Student: The target is an SRPBCC family protein from Actinomycetota, with this sequence: MAKSVVVEQSRAIPVQSEDAFGGTLAAALPVICSHWYGLIPPIKEVRDQTGAWDSVGQARVITMVGGGRVREELTSVDPPRSFGYTLTDIKGPLAPLVALVEGKWSFAPADTGTTVTWQWTIHPRSALAAPVLPVFARMWRGYARGVLEKLSALLVG

The starting design is a 91-residue minibinder: MSEQEKKIARVMKKFNKLTEAVMEGEEDDPEAEEKMLKLIEKIAEIAKKVSDPEARKIIAIFMKAHLRAFKEAGLEEAYELLKEVLKEFIQ

This is the structural model for those sequences.
Amino acid sequence: MAKSVVVEQSRAIPVQSEDAFGGTLAAALPVICSHWYGLIPPIKEVRDQTGAWDSVGQARVITMVGGGRVREELTSVDPPRSFGYTLTDIKGPLAPLVALVEGKWSFAPADTGTTVTWQWTIHPRSALAAPVLPVFARMWRGYARGVLEKLSALLVG
Amino acid sequence: MSEQEKKIARVMKKFNKLTEAVMEGEEDDPEAEEKMLKLIEKIAEIAKKVSDPEARKIIAIFMKAHLRAFKEAGLEEAYELLKEVLKEFIQ
Repeated sequence: MAKSVVVEQSRAIPVQSEDAFGGTLAAALPVICSHWYGLIPPIKEVRDQTGAWDSVGQARVITMVGGGRVREELTSVDPPRSFGYTLTDIKGPLAPLVALVEGKWSFAPADTGTTVTWQWTIHPRSALAAPVLPVFARMWRGYARGVLEKLSALLVG
Repeated sequence: MSEQEKKIARVMKKFNKLTEAVMEGEEDDPEAEEKMLKLIEKIAEIAKKVSDPEARKIIAIFMKAHLRAFKEAGLEEAYELLKEVLKEFIQ
């Protein structure tokens, strides 16, 4: 059985948790996911979104610079505390590594705002891909730090 | 763990160190690029022994990611060495 990897990144953002939640859920992914980090490309566009992006079961297609593509589906929406999603139907350069991602955004009130945490649980494509995931996760942590910086700028305005 | 899984795990340990050095390291470390060159040579040595086509695709993906990082960091020696390693690896 191939072992999954859990990785996360956090940032304290000086906005109330309701605003952090709503702003993150509504964020234009190409705006905050606009950089390369290691293997991880910028998001190019979002297509085929079902619904307003506010309810479990809504899905969309994310395309990436370099030809990658994934299907994103909301799996939990619990305002203002958290929302979760899956990435499936992974196509392109990352397909040999990753079969499935479970993503979660959490928003914890703090003294001067909100601690925003973004977590991935990464499931390997195969037993051969499993030892690769820790290195990919290291790259993802750096990528996510940049995303949270851009998200903070967006939310603070 | 199969022999191919062991080989990819070995090469991934070297890639982990290379990622740390180029993406997380200090710009002013005079030994940083020398360390990267040694890691690239070790990666090349181990990668030659990987025969599984899926594993070779994965290794090529990581080589390409590090080429981009070297180019962005202006690490010309590491870039040229890894470029030659990748060319030979994918033939």

Where does it sit?

Tutor: Its first and third helices cover a largely hydrophobic patch that includes the target's L39, P96, L97, L128, V132 and V135, with charged R138 alongside. All structures and binding outcomes here are computed, not measured.

Student: Before I order N16T, does it hurt binding?

Tutor: Yes, predicted binding suffers. In helix 1, N16 rests against target V135 and hydrogen-bonds to R138. Threonine, probably too short, only grazes them. Binder E20 gains a salt bridge to R138, but the starting design remains the baseline.

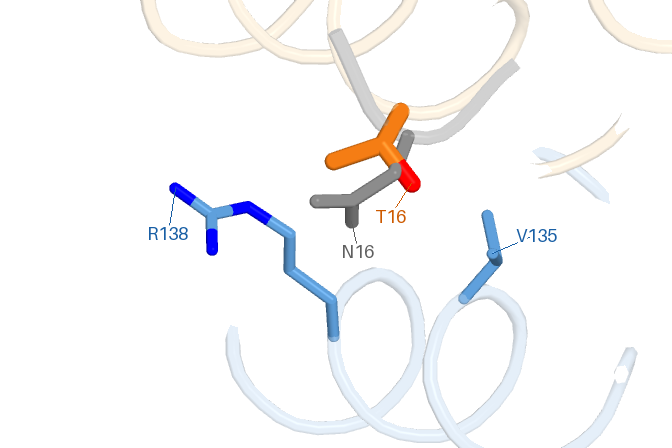
N16T beside target V135 and R138, with the old side chain gray, the new one orange and target residues blue. Here and below, any dashes link polar atoms that lie close in one sampled model; some don't hold up in repeat predictions, and the text doesn't count them.

Student: Is T19N an improvement?

Tutor: No, predicted binding is about the same. This helix 1 position keeps target M139 but loses R138, and binder M23 leaves target G38. Those contacts seem dispensable. The swap is not kept.

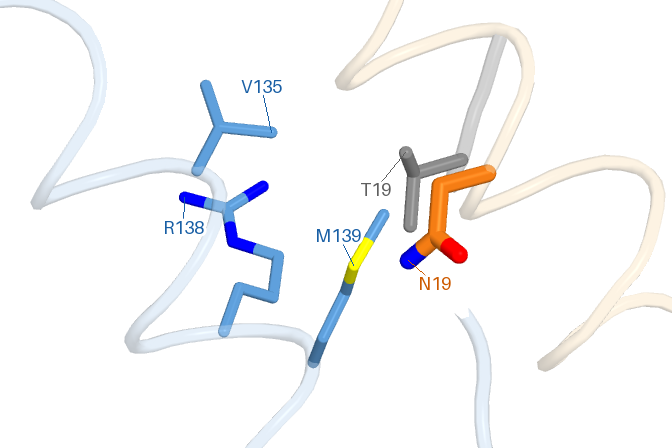
T19N near target V135, R138 and M139.

Student: Rate E54G+F62L+A65Q: helps, hurts, or neutral?

Tutor: It hurts badly in the prediction. In helix 3, E54 touches target P96, F62 lies among L39, L97, V132, V135 and M139, and A65 meets G38 and L39. The variant has no reliable placement, so no single swap can be blamed.

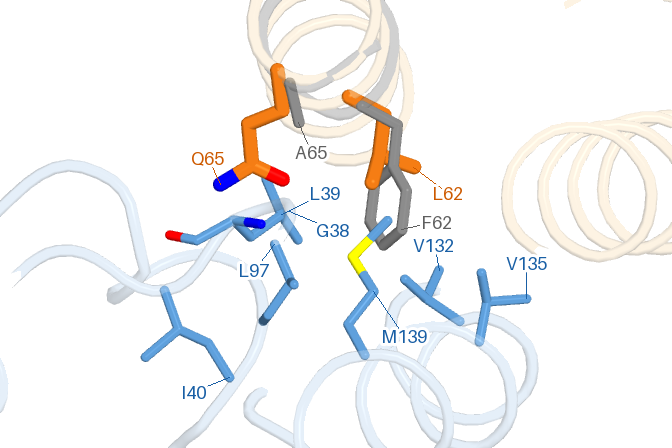
F62L and A65Q laid onto the earlier pose, near target G38, L39, L97 and V135.

Student: Would A9Q+F15D+E54K make a stronger or weaker binder?

Tutor: Much weaker, as modelled. Binder A9 and E54 touch target P131 and P96 respectively, while F15 only brushes V135. Afterward the pose is uncertain. Replacing hydrophobic F15 with a charge might destabilize the binder itself, but this step doesn't isolate that.

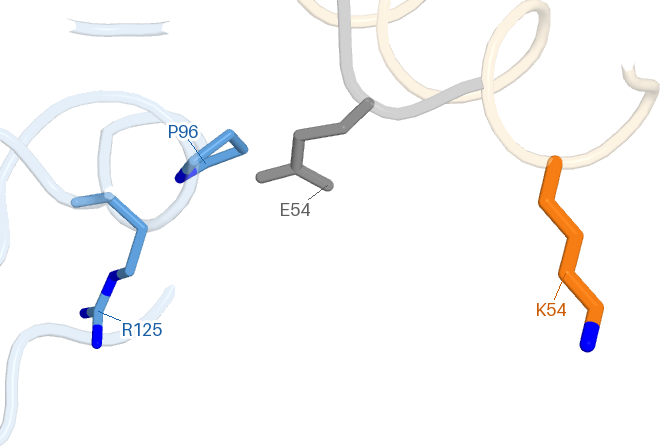
E54K laid onto the earlier pose, near target P96 and R125.

Student: Before I61D goes on the order sheet, does it hurt?

Tutor: Yes, predicted binding suffers greatly. I61 in helix 3 nestles against target L39 and P96, and with aspartate no dependable pose emerges. Burying a charge against those nonpolar residues is probably costly.

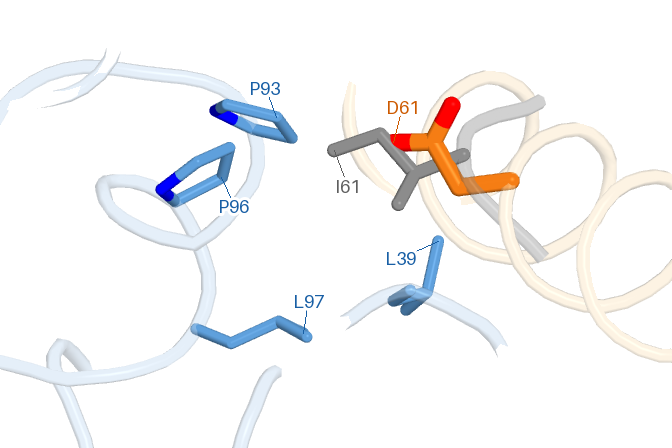
I61D near target L39, P93, P96 and L97.

Student: Does F62I improve binding?

Tutor: No, it is a large predicted regression. Of the phenylalanine's broad hydrophobic footprint on the target, isoleucine retains only V132. Helix 1 contacts also rearrange, with binder M12 losing target V135.

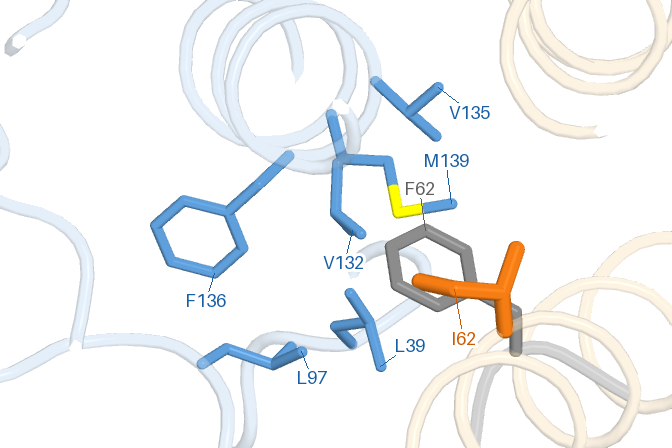
F62I among target L39, L97, V132, V135 and M139.

Student: How would you rate F62D?

Tutor: It helps greatly in the prediction and becomes the baseline. Aspartate also retains only target V132, but now the pose shifts: binder M1 reaches target A127 and L128, and binder K13 meets target P131, while binder E5, I8 and M12 lose contacts. The new placement may supply the benefit, though the contacts don't explain why aspartate favors it.

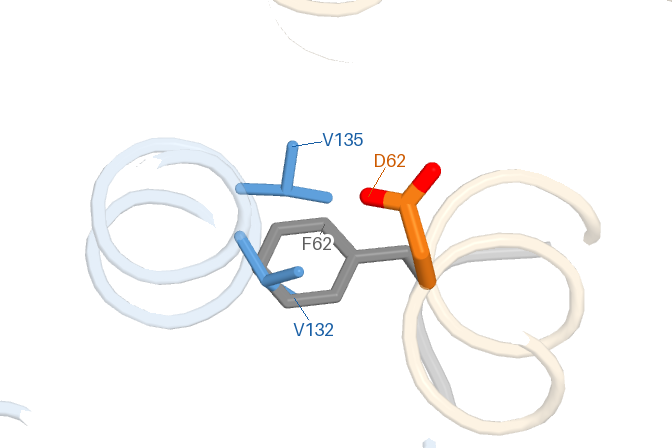
F62D near target V132 and V135, with the old binder laid onto the new pose.

Student: With M12F+K64R+R68F added, is it stronger or weaker?

Tutor: Stronger, by prediction, and all three carry forward. In helix 1, M12 touches target L128, whereas F12 also covers P131 and V132. In helix 3, R64 keeps the lysine's contact with target L39. R68 only skims target G38, but F68 lies against Y37, G38 and M139, and binder E72 gains a hydrogen bond to Y37. The rings plausibly cover nonpolar surface better, though the credit belongs to the set.

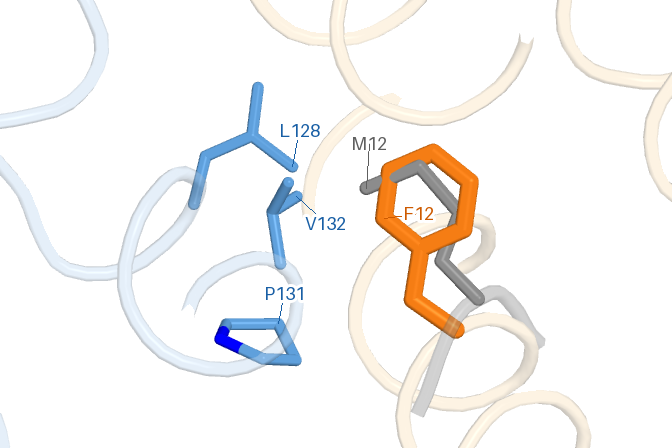
M12F beside target L128, P131 and V132.

Student: Before I order V50I+I61M+H66Y, does it hurt?

Tutor: Yes, modelled binding falls sharply. Loop position 50 has no lasting target contact either way. I61, which in this pose touches target L94, P96 and L97, keeps only L97 as methionine. Position 66 in helix 3 stays on target V135, but binder F12 loses target L128. Either loss could matter.

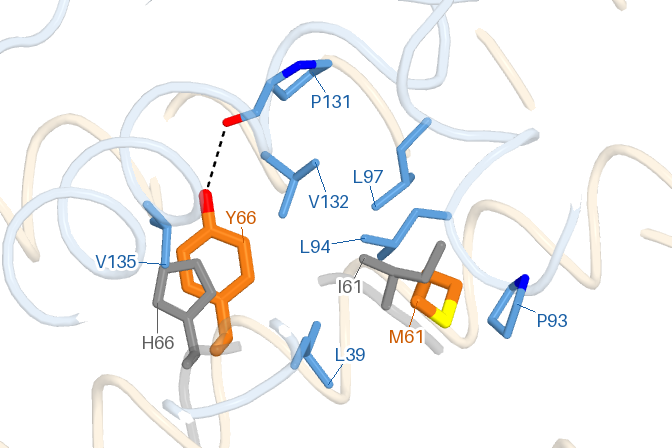
I61M and H66Y near target L94, L97, V132 and V135.

Student: Is M23L+I58A+I61M an improvement?

Tutor: No, a large regression is predicted. Position 23 in helix 1 still touches target R138. I58 in helix 3 fits against target P96, L128 and A129, a surface alanine hardly reaches, and M61 trades target L94 and P96 for L39. Binder F12 also loses target P131 and V132. Thinner hydrophobic packing is a likely cause.

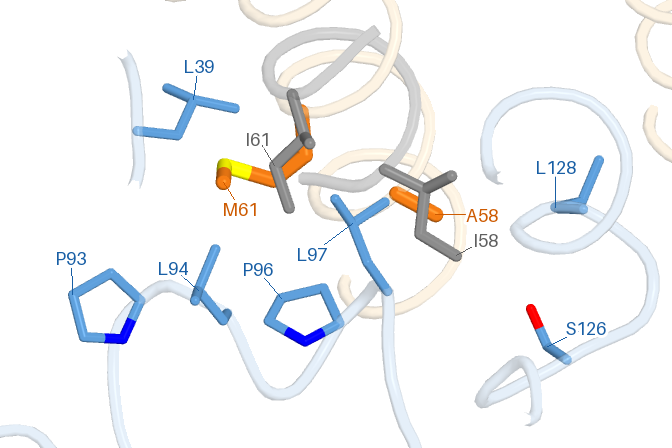
I61M and I58A near target L39, P96, L97 and L128.

Student: Rate I8M+E20L+A65V: helps, hurts, or neutral?

Tutor: Neutral, as computed, so the baseline stays. M8 settles onto target L128, which I8 only grazes. L20 reaches target P134, V135 and R138, where E20 has no stable contact. V65 adds target F136 and M139 to alanine's V135. More contact need not mean better predicted binding.

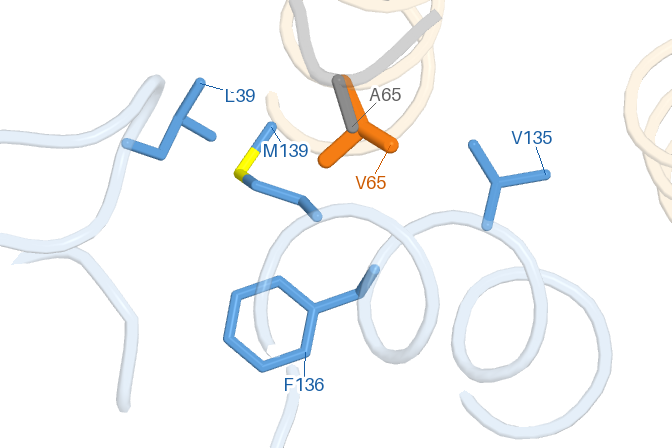
A65V near target L39, V135, F136 and M139.

Student: Would E5M+I58W+A65W be stronger or weaker?

Tutor: Far weaker, as predicted. Binder E5 only brushes target L128, but I58 and A65 sit directly against the hydrophobic patch. The variant cannot be placed with confidence. The tryptophans may be too bulky, though neither is tested alone.

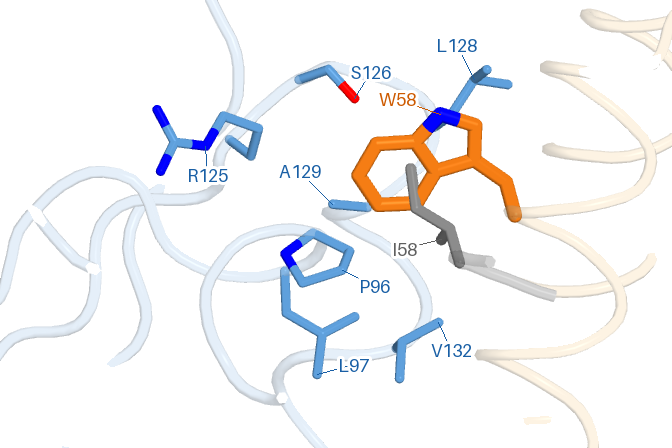
I58W near target P96, L97, L128 and A129.

Student: And if I order A65V alone, does it hurt?

Tutor: Yes, predicted binding suffers. Valine keeps target V135 and adds L39, F136 and M139, so the contacts don't explain the decline. The spot may be crowded, with I8M or E20L offsetting the cost in the earlier combination.

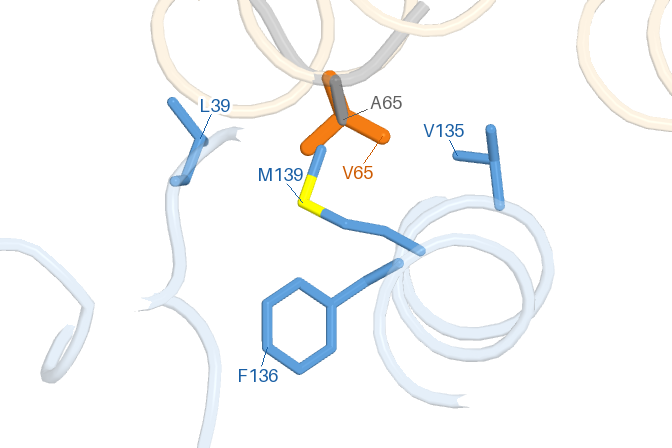
A65V among target L39, V135, F136 and M139.

Student: Does A9K+I58V+H66Y represent an improvement?

Tutor: No, a steep computed regression. K9 reaches target A127 and P131, where alanine makes only glancing contact. V58 keeps isoleucine's partners, and Y66 adds target V132 to V135. However, binder F12 loses target L128 and V132, and binder A65 loses target V135. The damage may lie in those neighbors.

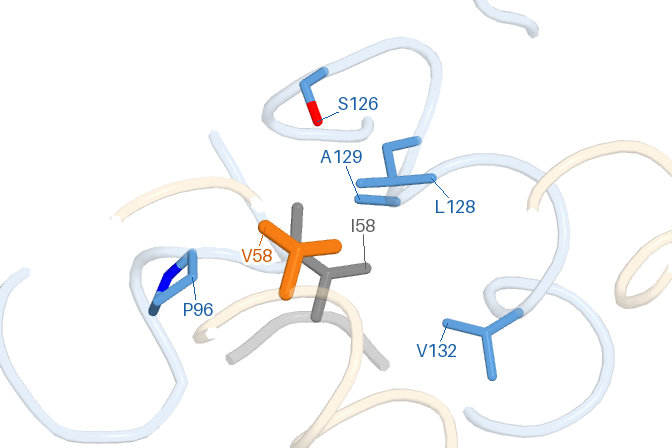
I58V near target P96, L128 and A129.

Student: What is your rating of N16T+E20L+E24D?

Tutor: Neutral in the prediction, and not kept. Along helix 1, T16 preserves the hydrogen bond to target P131's backbone and adds P134, L20 gains target P134 and R138, and D24 maintains the salt bridge to R138. Binder E72 loses its bond to target Y37. Preserving helix 1's polar links may be why little changes.

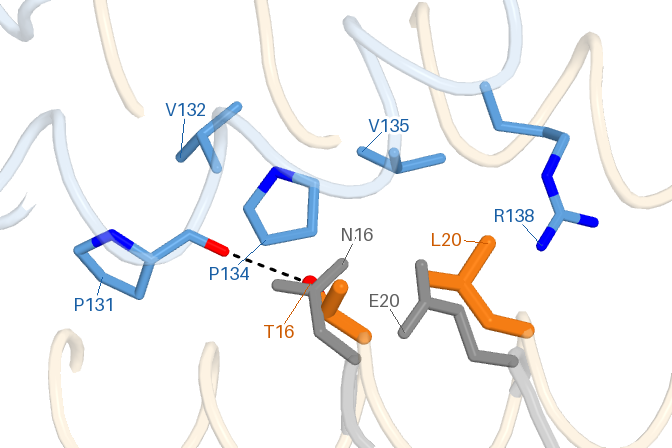
N16T and E20L near target P131, P134 and R138.

Student: Would you call H66F stronger or weaker?

Tutor: Much weaker, as modelled. Phenylalanine adds target V132 to histidine's V135, but binder F12 loses target L128 and V132, and binder E24 loses its salt bridge to target R138. Both H66Y variants also cost F12 contact, suggesting that a larger ring here disturbs its seating.

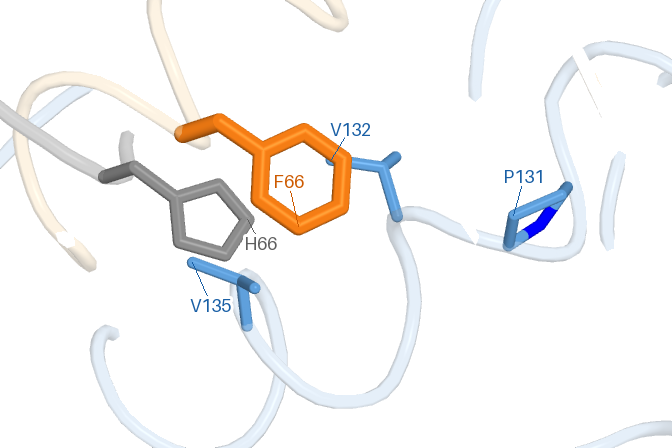
H66F beside target P131, V132 and V135.

Student: Before I put M1Q on the order sheet, does it hurt?

Tutor: Yes, expected binding drops steeply. At the binder's N-terminus, M1 lies against target A127 and L128, while the more polar glutamine holds no lasting contact. Binder F12 and K13 also lose target P131, and F12 loses V132. Methionine may anchor this end of helix 1.

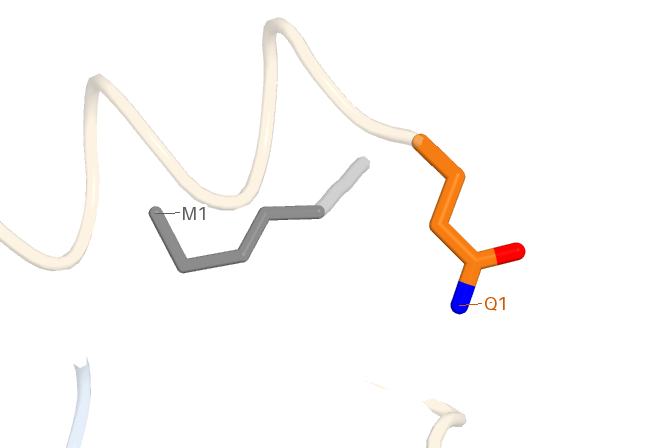
M1Q with the old binder laid onto the new pose and no target residue close enough to draw.

Student: Is M23L alone an improvement?

Tutor: No, predicted binding is neither better nor worse, and the baseline stands. Leucine leans on target R138 as methionine does. That points to I58A, I61M or both as the trouble in the earlier step containing M23L.

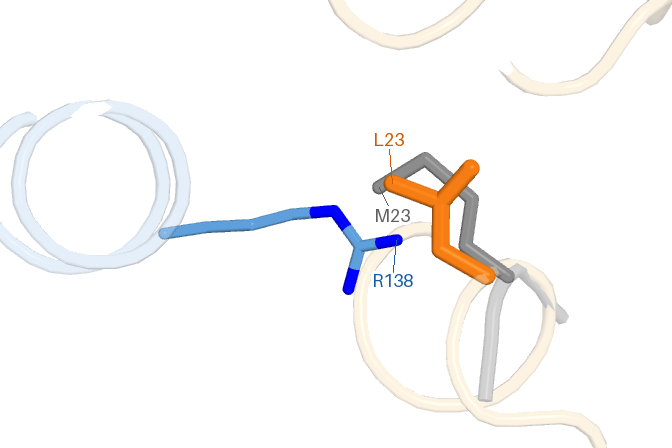
M23L beside target R138.

Student: Which design comes out best overall?

Tutor: The one carrying M12F+F62D+K64R+R68F, predicted to bind far better than the start, with a confidently modelled interface: MSEQEKKIARVFKKFNKLTEAVMEGEEDDPEAEEKMLKLIEKIAEIAKKVSDPEARKIIAIDMRAHLFAFKEAGLEEAYELLKEVLKEFIQ

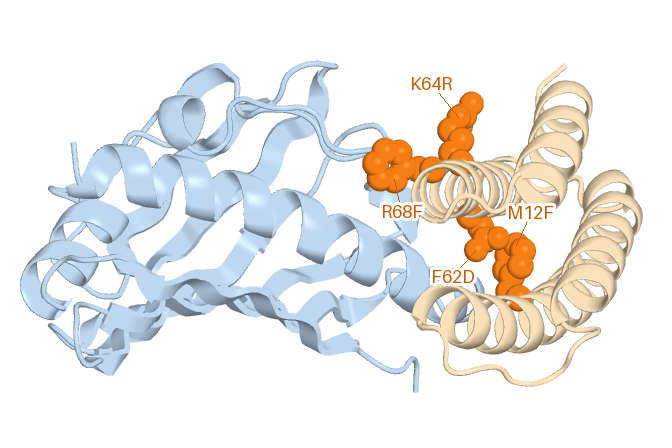
The final complex, with the target pale blue, the binder pale orange and the side chains of M12F+F62D+K64R+R68F as orange spheres.

Student: So what does this target want from a binder?

Tutor: The predictions favor well-fitted hydrophobic side chains: binder M1 on target A127 and L128, and binder I58 and I61 around target P96. They favor the binder's F12, R64 and F68 as a set, with the rings covering the target's L128, P131 and V132 on one side and Y37, G38 and M139 on the other. At binder position 62 they prefer aspartate, with its shifted pose, over phenylalanine or isoleucine.

The edges look more flexible. Binder 23 accepts methionine or leucine, and in the combination tried, threonine at 16 keeps the hydrogen bond to target P131 while aspartate at 24 keeps the salt bridge to target R138.

On the binder, the predictions favor keeping A65 small and avoiding glutamine at 1, aspartate at 61 and larger rings at 66. Resizing I58 or putting methionine at 61 also looks risky, though that evidence comes only from combined swaps.